# Substitutions in an antibody Fv against a Streptomyces BON domain-containing protein

The target was a BON domain-containing protein from Streptomyces: MPEGMLQGIVSRADLLKVFLRPDEDIEEEVRRTVVAYLFPAFSHAIHVNVHEGVVTLRGHVRDTSLVSVAVRLVRAVEGVVDVEPHLTGESTPPTSPESM

The starting Fv, with heavy (H:) and light (L:) chains each numbered sequentially, was: VH: EVQLVESGAEVKKPGASVKVSCKASGYTGTVQFTHWVRQAPGQRLEWMGWIDADEGDTKYSQKFQDRVTITRDTSASTAYMELSSLRSEDTAIYYCARAEIHLSRGRIYFSPFAMQYWGQGTLVTVSS VL: QSALTQPASVSGSPGQSITISCTGTSSDIGRYNYVSWFQQHPGKAPKLMLYDVSKRPSGVSSRFSGSKSGNTASLTISGLQAEDEADYYCSSVAGNNRVVFGGGTKLTVL

A model of the two together, with the target as the first chain:
Amino acid sequence: MPEGMLQGIVSRADLLKVFLRPDEDIEEEVRRTVVAYLFPAFSHAIHVNVHEGVVTLRGHVRDTSLVSVAVRLVRAVEGVVDVEPHLTGESTPPTSPESM
Amino acid sequence: EVQLVESGAEVKKPGASVKVSCKASGYTGTVQFTHWVRQAPGQRLEWMGWIDADEGDTKYSQKFQDRVTITRDTSASTAYMELSSLRSEDTAIYYCARAEIHLSRGRIYFSPFAMQYWGQGTLVTVSS
Amino acid sequence: QSALTQPASVSGSPGQSITISCTGTSSDIGRYNYVSWFQQHPGKAPKLMLYDVSKRPSGVSSRFSGSKSGNTASLTISGLQAEDEADYYCSSVAGNNRVVFGGGTKLTVL
């Protein structure tokens, strides 16, 4: 990090903490904290994918009014670069079989 | 420390509208919801709706959805509740309340429904 | 969307414990853990005593505790004091992320 260093030489371990958080760790934290907290009834129907720090949320929720909350909470997770929400609302009982 | 300051008391005639403001200071959360809750004299608390302070999304009580509009001005840190077609039974104290979510070290503190901070209430009187 | 059911009043003597119930349905209390309890003294705004069933905000006495079982949430106040005399309201998330309050309980300290 040539021009970006503020003070002296930063160790490799310090850089690894900031820049190399594994995607699978991000995925588990998002699933455990954000998805399970905000959408407990739909946690199994929401798929979390993380690629190079970009989090994709895909699936169906009953009410989309908390999707923007989910995006903001995911963006606050350490290591997240960006969030791509693809969460859609579904009609409740009138349009779907109860076994869904 | 979050503080909520509501606009002053209002006296209205039936059929009019009222708009109450709620200015917040001391913003600290990752996500903030402003709720509006009213209480007629001697009656229970009654939830009217919420607004996401950042995104502007709203949810309204079924009872009020045809008459209430909740808005916000992000630059002024202020939420507004407007109730139209006022009736005498709308005489009440109208509270704003703030719920904040904090995410820290992989843990969520509070919820969008944990109304921790309250304004002092705005009395709206509807009389002929 | 019906109010959550609370007893209209409860009473206790100083030093005793009391419990206030809040009964909803499988669509609110039975489904979500977003249950809150509020204390309201006359002429004052409500004060949050518990959120997420059992969590206390900073500054709330540990004499206040909460739990739920099935469709019923409970607020327990131990070591009852005169200043606990107030109205108490529960709230829960209901369908479509709406909020519903209970009807309120007047606590009298004898």

All structures and binding outcomes described here were computed rather than measured.

## The rim near target Arg62 and the helix around Leu73

Per the model, glycine in place of L:Arg31 probably enhanced recognition of the target. The arginine, in CDR-L1, had sat close to target Arg62 (target residues carry no prefix), so removing it plausibly relieved repulsion between positive charges. Glycine only grazed Pro40, and neighbouring L:Tyr32 now rested against that proline. This mutant became the parent, the design on which further substitutions were made.

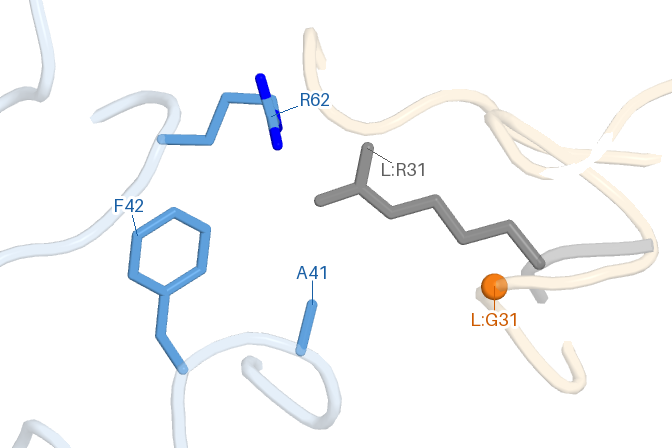
Glycine in place of L:Arg31, with the old side chain gray, the new residue orange, and target Ala41, Phe42 and Arg62 blue. The close-ups each come from a single predicted structure, whose polar contacts are dashed; only those that persist from model to model count as bonds in the text.

With histidine in place of H:Asp57, phenylalanine in place of H:Ile101 and tryptophan in place of L:Tyr32, predicted engagement was impaired. Histidine lost the aspartate's hydrogen bond to Ser68. Phenylalanine reached Val69 as well as Leu73, and tryptophan stayed on Pro40, but H:Thr30 left Leu73 and H:Trp50 left Leu66. No single substitution could be blamed.

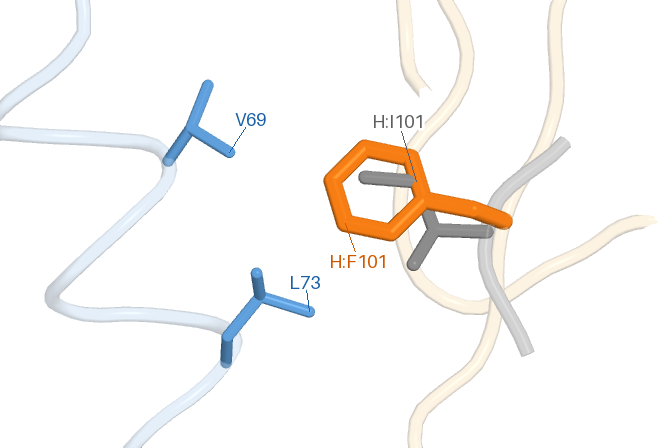
Phenylalanine in place of H:Ile101, with target Val69 and Leu73.

In our computational screen, leucine in place of H:Val31, methionine in place of H:Phe110, histidine in place of L:Asn96 and valine in place of L:Asn97 were predicted to weaken binding greatly. In the parent, H:Val31 lay against Val69, Arg72 and Leu73, H:Phe110 made a backbone hydrogen bond with Tyr37, and L:Asn97 hydrogen-bonded to Ser65. The mutant could not be placed reliably, leaving the cause unknown.

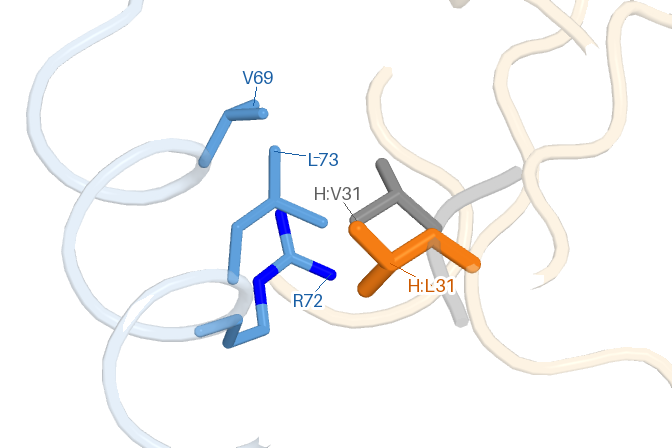
Leucine in place of H:Val31, overlaid on the parent's pose, with target Val69, Arg72 and Leu73.

The binder with aspartate in place of H:Glu55, tyrosine in place of H:Ile108 and tryptophan in place of L:Tyr32 was a far weaker predicted hit than the parent. The isoleucine had leaned on Tyr37 and L:Tyr32 on Pro40, while the glutamate skimmed Ser68 and Arg72. Bulkier rings may have fitted poorly, but no trustworthy complex emerged to check this.

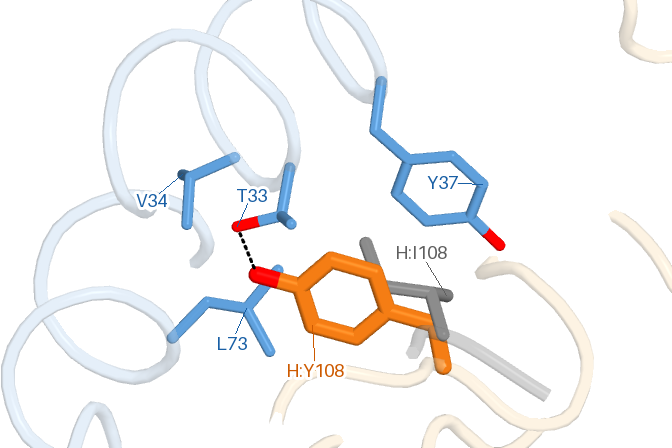
Tyrosine in place of H:Ile108, with target Thr33, Val34, Tyr37 and Leu73.

According to the model, isoleucine in place of H:Thr30, glutamate in place of H:Asp54, asparagine in place of H:Asp57 and glycine in place of L:Asn96 probably improved recognition. Glutamate, one methylene longer, kept the salt bridge to Arg72 and also lay against it, while H:Ser111 gained a backbone hydrogen bond with Tyr37. The other new residues touched only lightly, giving up packing on Leu73 and a hydrogen bond to Ser68. Credit could not be divided, and all four passed into the new parent.

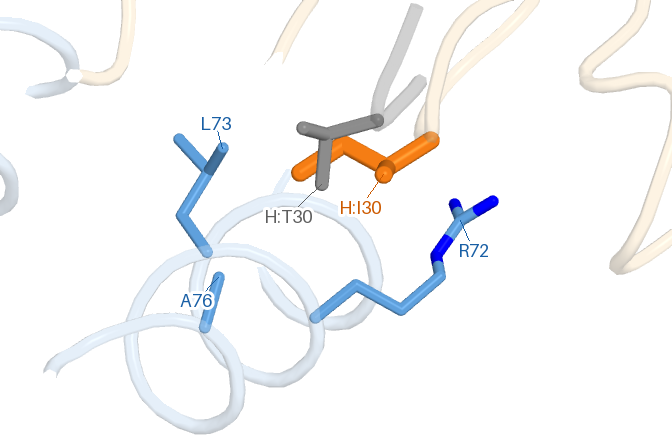
Isoleucine in place of H:Thr30, with target Arg72, Leu73 and Ala76.

## CDR-H3 and CDR-L3

When the binder took on phenylalanine in place of H:His102, its predicted engagement was preserved. Neither ring made lasting contact with the target, and the parent was kept.

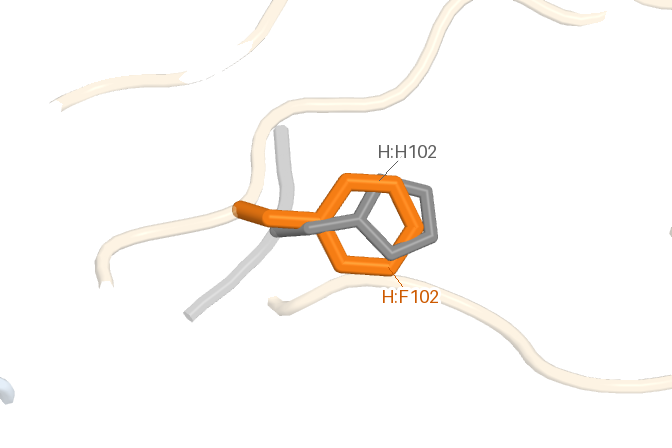
Phenylalanine in place of H:His102, with no target residue near enough to draw.

Leucine in place of H:Ile101 was predicted to leave binding about unchanged. Both isomers gave Leu73 a similarly sized hydrophobic partner. Tyr37 gained packing from L:Asp52 but lost its backbone hydrogen bond with H:Ser111. The parent stayed.

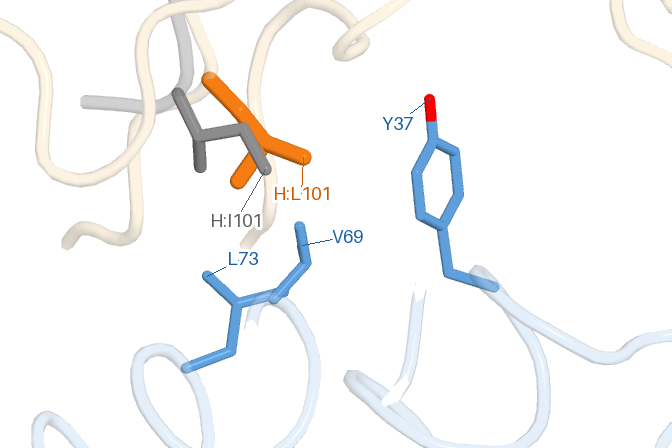
Leucine in place of H:Ile101, with target Tyr37, Val69 and Leu73.

The binder with serine in place of L:Gly95 was a predicted hit comparable to the parent. Neither residue held the target steadily, although H:Ile30 settled onto Leu73. Serine was not adopted.

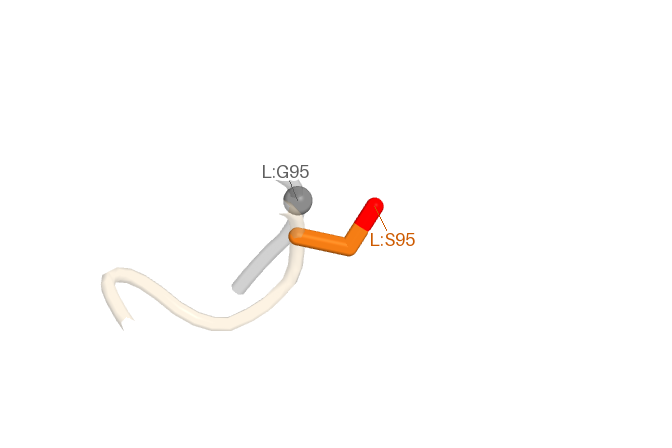
Serine in place of L:Gly95, with no target residue near enough to draw.

Per the model, glutamate in place of L:Asn97 probably impaired recognition severely. Asparagine had hydrogen-bonded to Ser65 and rested on Leu66. Glutamate kept the bond but left Leu66 and pressed against Asp63. Repulsion between the carboxylates was the likely cost, which a retained hydrogen bond need not offset.

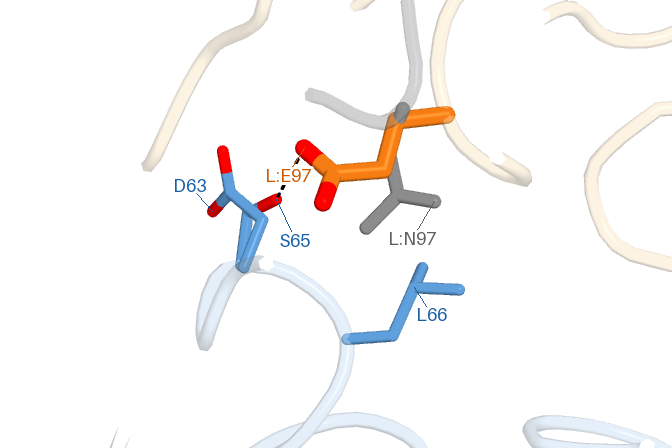
Glutamate in place of L:Asn97, with target Asp63, Ser65 and Leu66.

With leucine in place of H:Ile101, isoleucine in place of L:Ala94 and serine in place of L:Gly95, engagement was expected to be preserved. The contacts changed as they had with leucine alone, and neither light-chain position steadily met the target. The parent was retained.

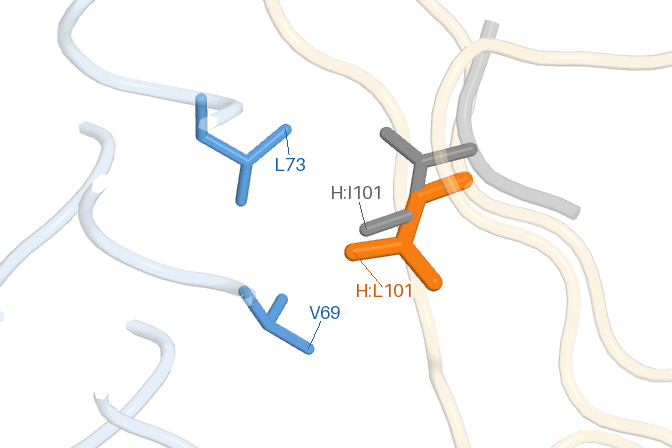
Leucine in place of H:Ile101, with target Val69 and Leu73.

## Target Tyr37 and the stretch from Asp63 to Val77

In the screen, valine in place of H:Ile30, asparagine in place of H:Thr58 and proline in place of L:Asp52 were predicted to weaken binding sharply. Valine sat more firmly on Leu73 and Ala76, and H:Asn58 made no stable contact. Proline, whose side chain cannot hydrogen-bond, lost the aspartate's bond to Tyr37 and may have strained CDR-L2. It was a plausible cause, though never tested alone.

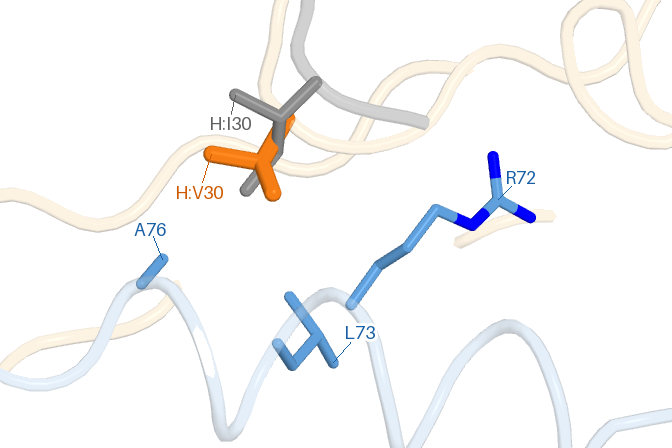
Valine in place of H:Ile30, with target Arg72, Leu73 and Ala76.

The binder with threonine in place of H:Ile30, leucine in place of H:Phe33 and aspartate in place of both H:Glu55 and H:Asn57 was a much weaker predicted hit. Threonine met Leu73, both aspartates hydrogen-bonded to Ser68, and H:Asp55 formed a salt bridge with Arg72 as H:Glu54 lost its own. Leucine merely brushed Val69, whereas phenylalanine had covered Leu66 and Val69. The new polar bonds may not have compensated for that lost hydrophobic cover.

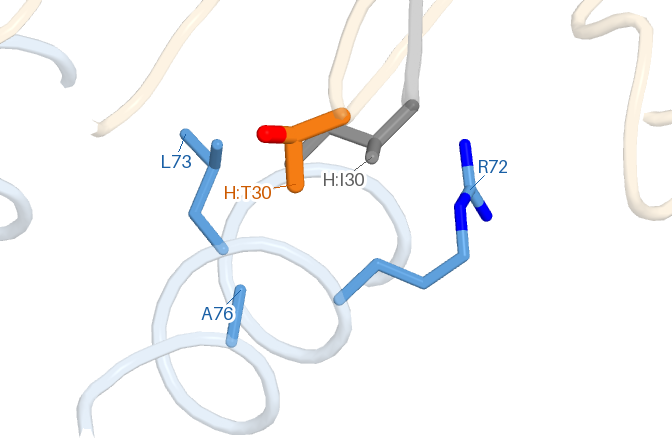
Threonine in place of H:Ile30, with target Arg72, Leu73 and Ala76.

By the model's estimate, glutamine in place of H:Asn57, leucine in place of H:Lys59 and lysine in place of L:Gly96 probably impaired recognition greatly. Glutamine hydrogen-bonded to Ser68 and the new lysine paired with Glu90. However, uncharged leucine could not keep the salt bridge to Asp63, and H:Phe33 slipped off Leu66. Those contacts perhaps mattered more than their replacements.

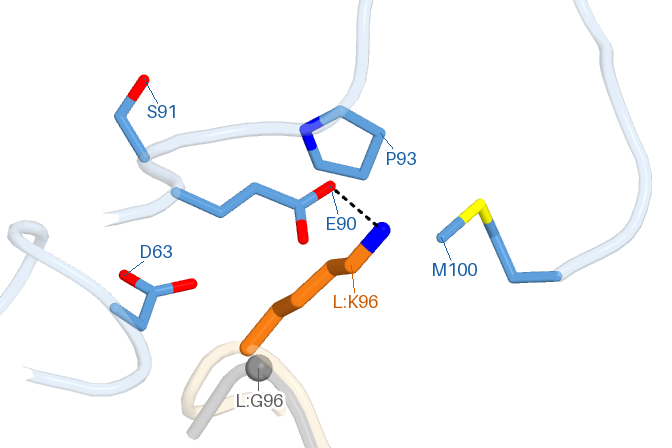
Lysine in place of L:Gly96, with target residues including Asp63 and Glu90.

Once the binder took on leucine in place of both H:Phe33 and H:Ile101, serine in place of L:Gly95 and asparagine in place of L:Gly96, predicted engagement was impaired. H:Leu33 lost Leu66 and Val69, although H:Trp50 reached Leu66 and L:Ser95 hydrogen-bonded to Arg62. Because H:Leu101 and L:Ser95 had each been neutral alone, and L:Asn96 hardly met the target, suspicion fell mainly on the missing aromatic ring.

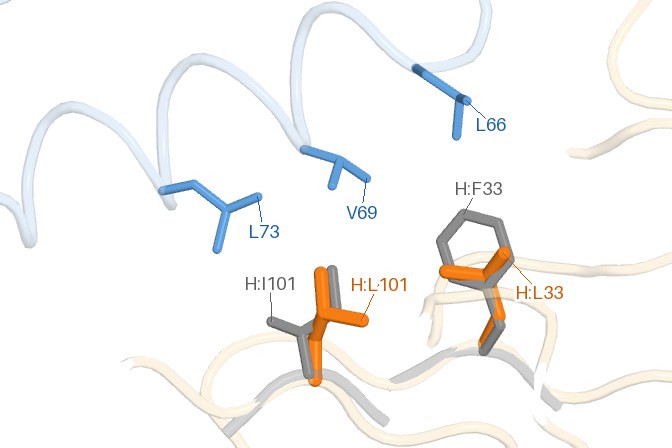
Leucine in place of both H:Ile101 and H:Phe33, with target Leu66, Val69 and Leu73.

Isoleucine in place of H:Val31, asparagine in place of H:Lys59 and leucine in place of both H:Ile108 and L:Tyr34 were predicted to weaken binding drastically. The parent's valine had contacted Val69 and Arg72, its lysine had paired with Asp63, and its tyrosine had hydrogen-bonded to the Tyr37 backbone. H:Ile108 had only grazed Leu73. A charge and a hydroxyl were removed, but without a dependable pose the contacts could not settle the cause.

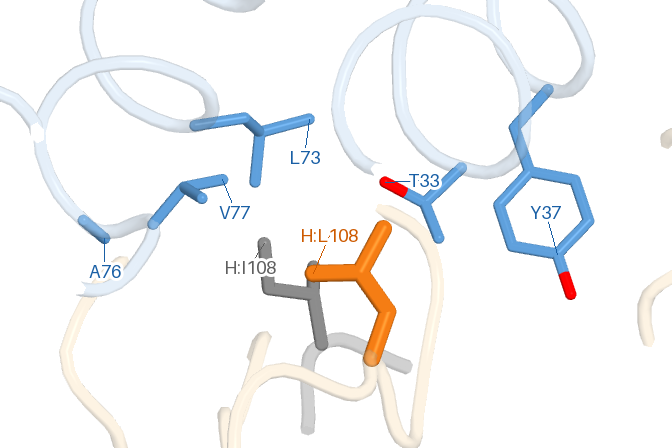
Leucine in place of H:Ile108, with target Thr33, Tyr37, Leu73, Ala76 and Val77.

The binder with aspartate in place of L:Gly96 was a comparable predicted hit and was not carried forward. Like glycine, aspartate only skirted the loop around Asp63. That looser approach may explain why an acid was tolerated here but not in place of neighbouring L:Asn97.

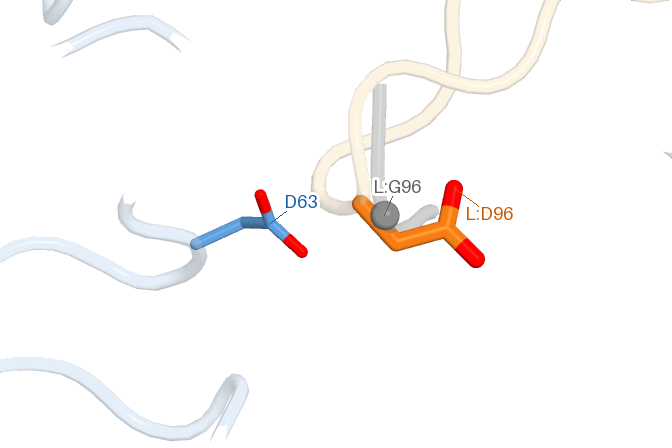
Aspartate in place of L:Gly96, with target Asp63.

Per the model, alanine in place of H:Glu55, leucine in place of H:Ile101 and isoleucine in place of L:Ala94 probably enhanced recognition. Alanine largely withdrew from Ser68, leucine stayed on Leu73, and isoleucine made no lasting contact. H:Leu103 gained Val77 while H:Ser111 released Tyr37. The leucine and isoleucine had been neutral alongside L:Ser95, which pointed to alanine without isolating it, and the contacts offered no clear explanation. This mutant became the parent.

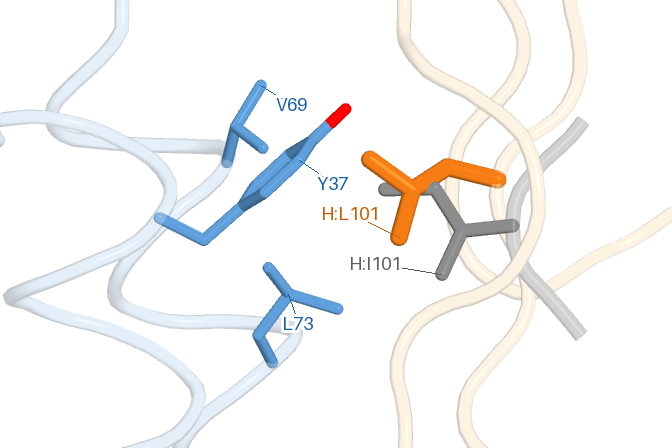
Leucine in place of H:Ile101, with target Tyr37, Val69 and Leu73.

With tyrosine in place of H:Val31, engagement was expected to be severely impaired. Tyrosine kept valine's contact with Val69 and added packing and a hydrogen bond with Arg72. Yet the binder shifted, separating H:Leu101 from Leu73, H:Leu103 from Val77 and H:Ile108 from Tyr37. The large ring apparently made room for itself at the expense of CDR-H3, and valine was kept.

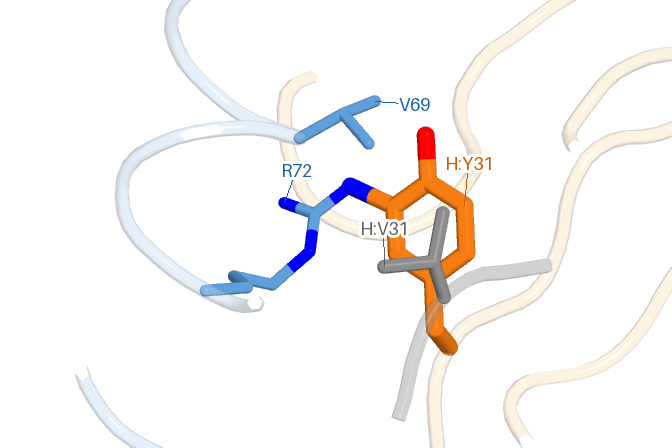
Tyrosine in place of H:Val31, with the parent overlaid on the new pose beside target Val69 and Arg72.

## The whole interface

The best design overall was: VH: EVQLVESGAEVKKPGASVKVSCKASGYTGIVQFTHWVRQAPGQRLEWMGWIDAEAGNTKYSQKFQDRVTITRDTSASTAYMELSSLRSEDTAIYYCARAELHLSRGRIYFSPFAMQYWGQGTLVTVSS VL: QSALTQPASVSGSPGQSITISCTGTSSDIGGYNYVSWFQQHPGKAPKLMLYDVSKRPSGVSSRFSGSKSGNTASLTISGLQAEDEADYYCSSVIGGNRVVFGGGTKLTVL

It carried H:Ile30, H:Glu54, H:Ala55, H:Asn57, H:Leu101, L:Gly31, L:Ile94 and L:Gly96. Its predicted binding was far better than the starting design's, and its interface was modelled with moderate confidence.

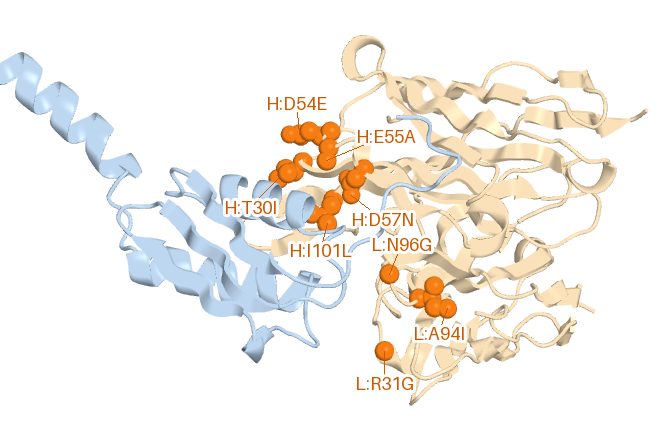
The final complex, with the target pale blue, the binder pale orange and side chains that differ from the start as orange spheres.

The predictions favored a hydrophobic centre: an aromatic ring at H:Phe33 over Leu66 and Val69, compact H:Val31 beside it, and a branched aliphatic residue, leucine or isoleucine, at H:101 against Leu73. H:Phe113 on Leu66 and H:Leu103 on Ala76 and Val77 extended that surface.

Around it they favored complementary polar groups, with acidic H:Asp52 and H:Glu54 facing Arg72, basic H:Lys59 facing Asp63, and neutral amides at H:Asn57 and L:Asn97 bonding to Ser65. Tyr37 was held by packing from H:Ile108 and hydrogen bonds involving L:Tyr34, L:Asp52 and H:Phe110. Many of these roles rested on modelled contacts or combined substitutions.

Single substitutions argued most clearly against arginine at L:31 near Arg62, an acid at L:97 against Asp63, and a bulky ring at H:31. More tentatively, the predictions disfavored giving up H:Phe33, H:Lys59 or L:Asp52, even when new contacts appeared elsewhere.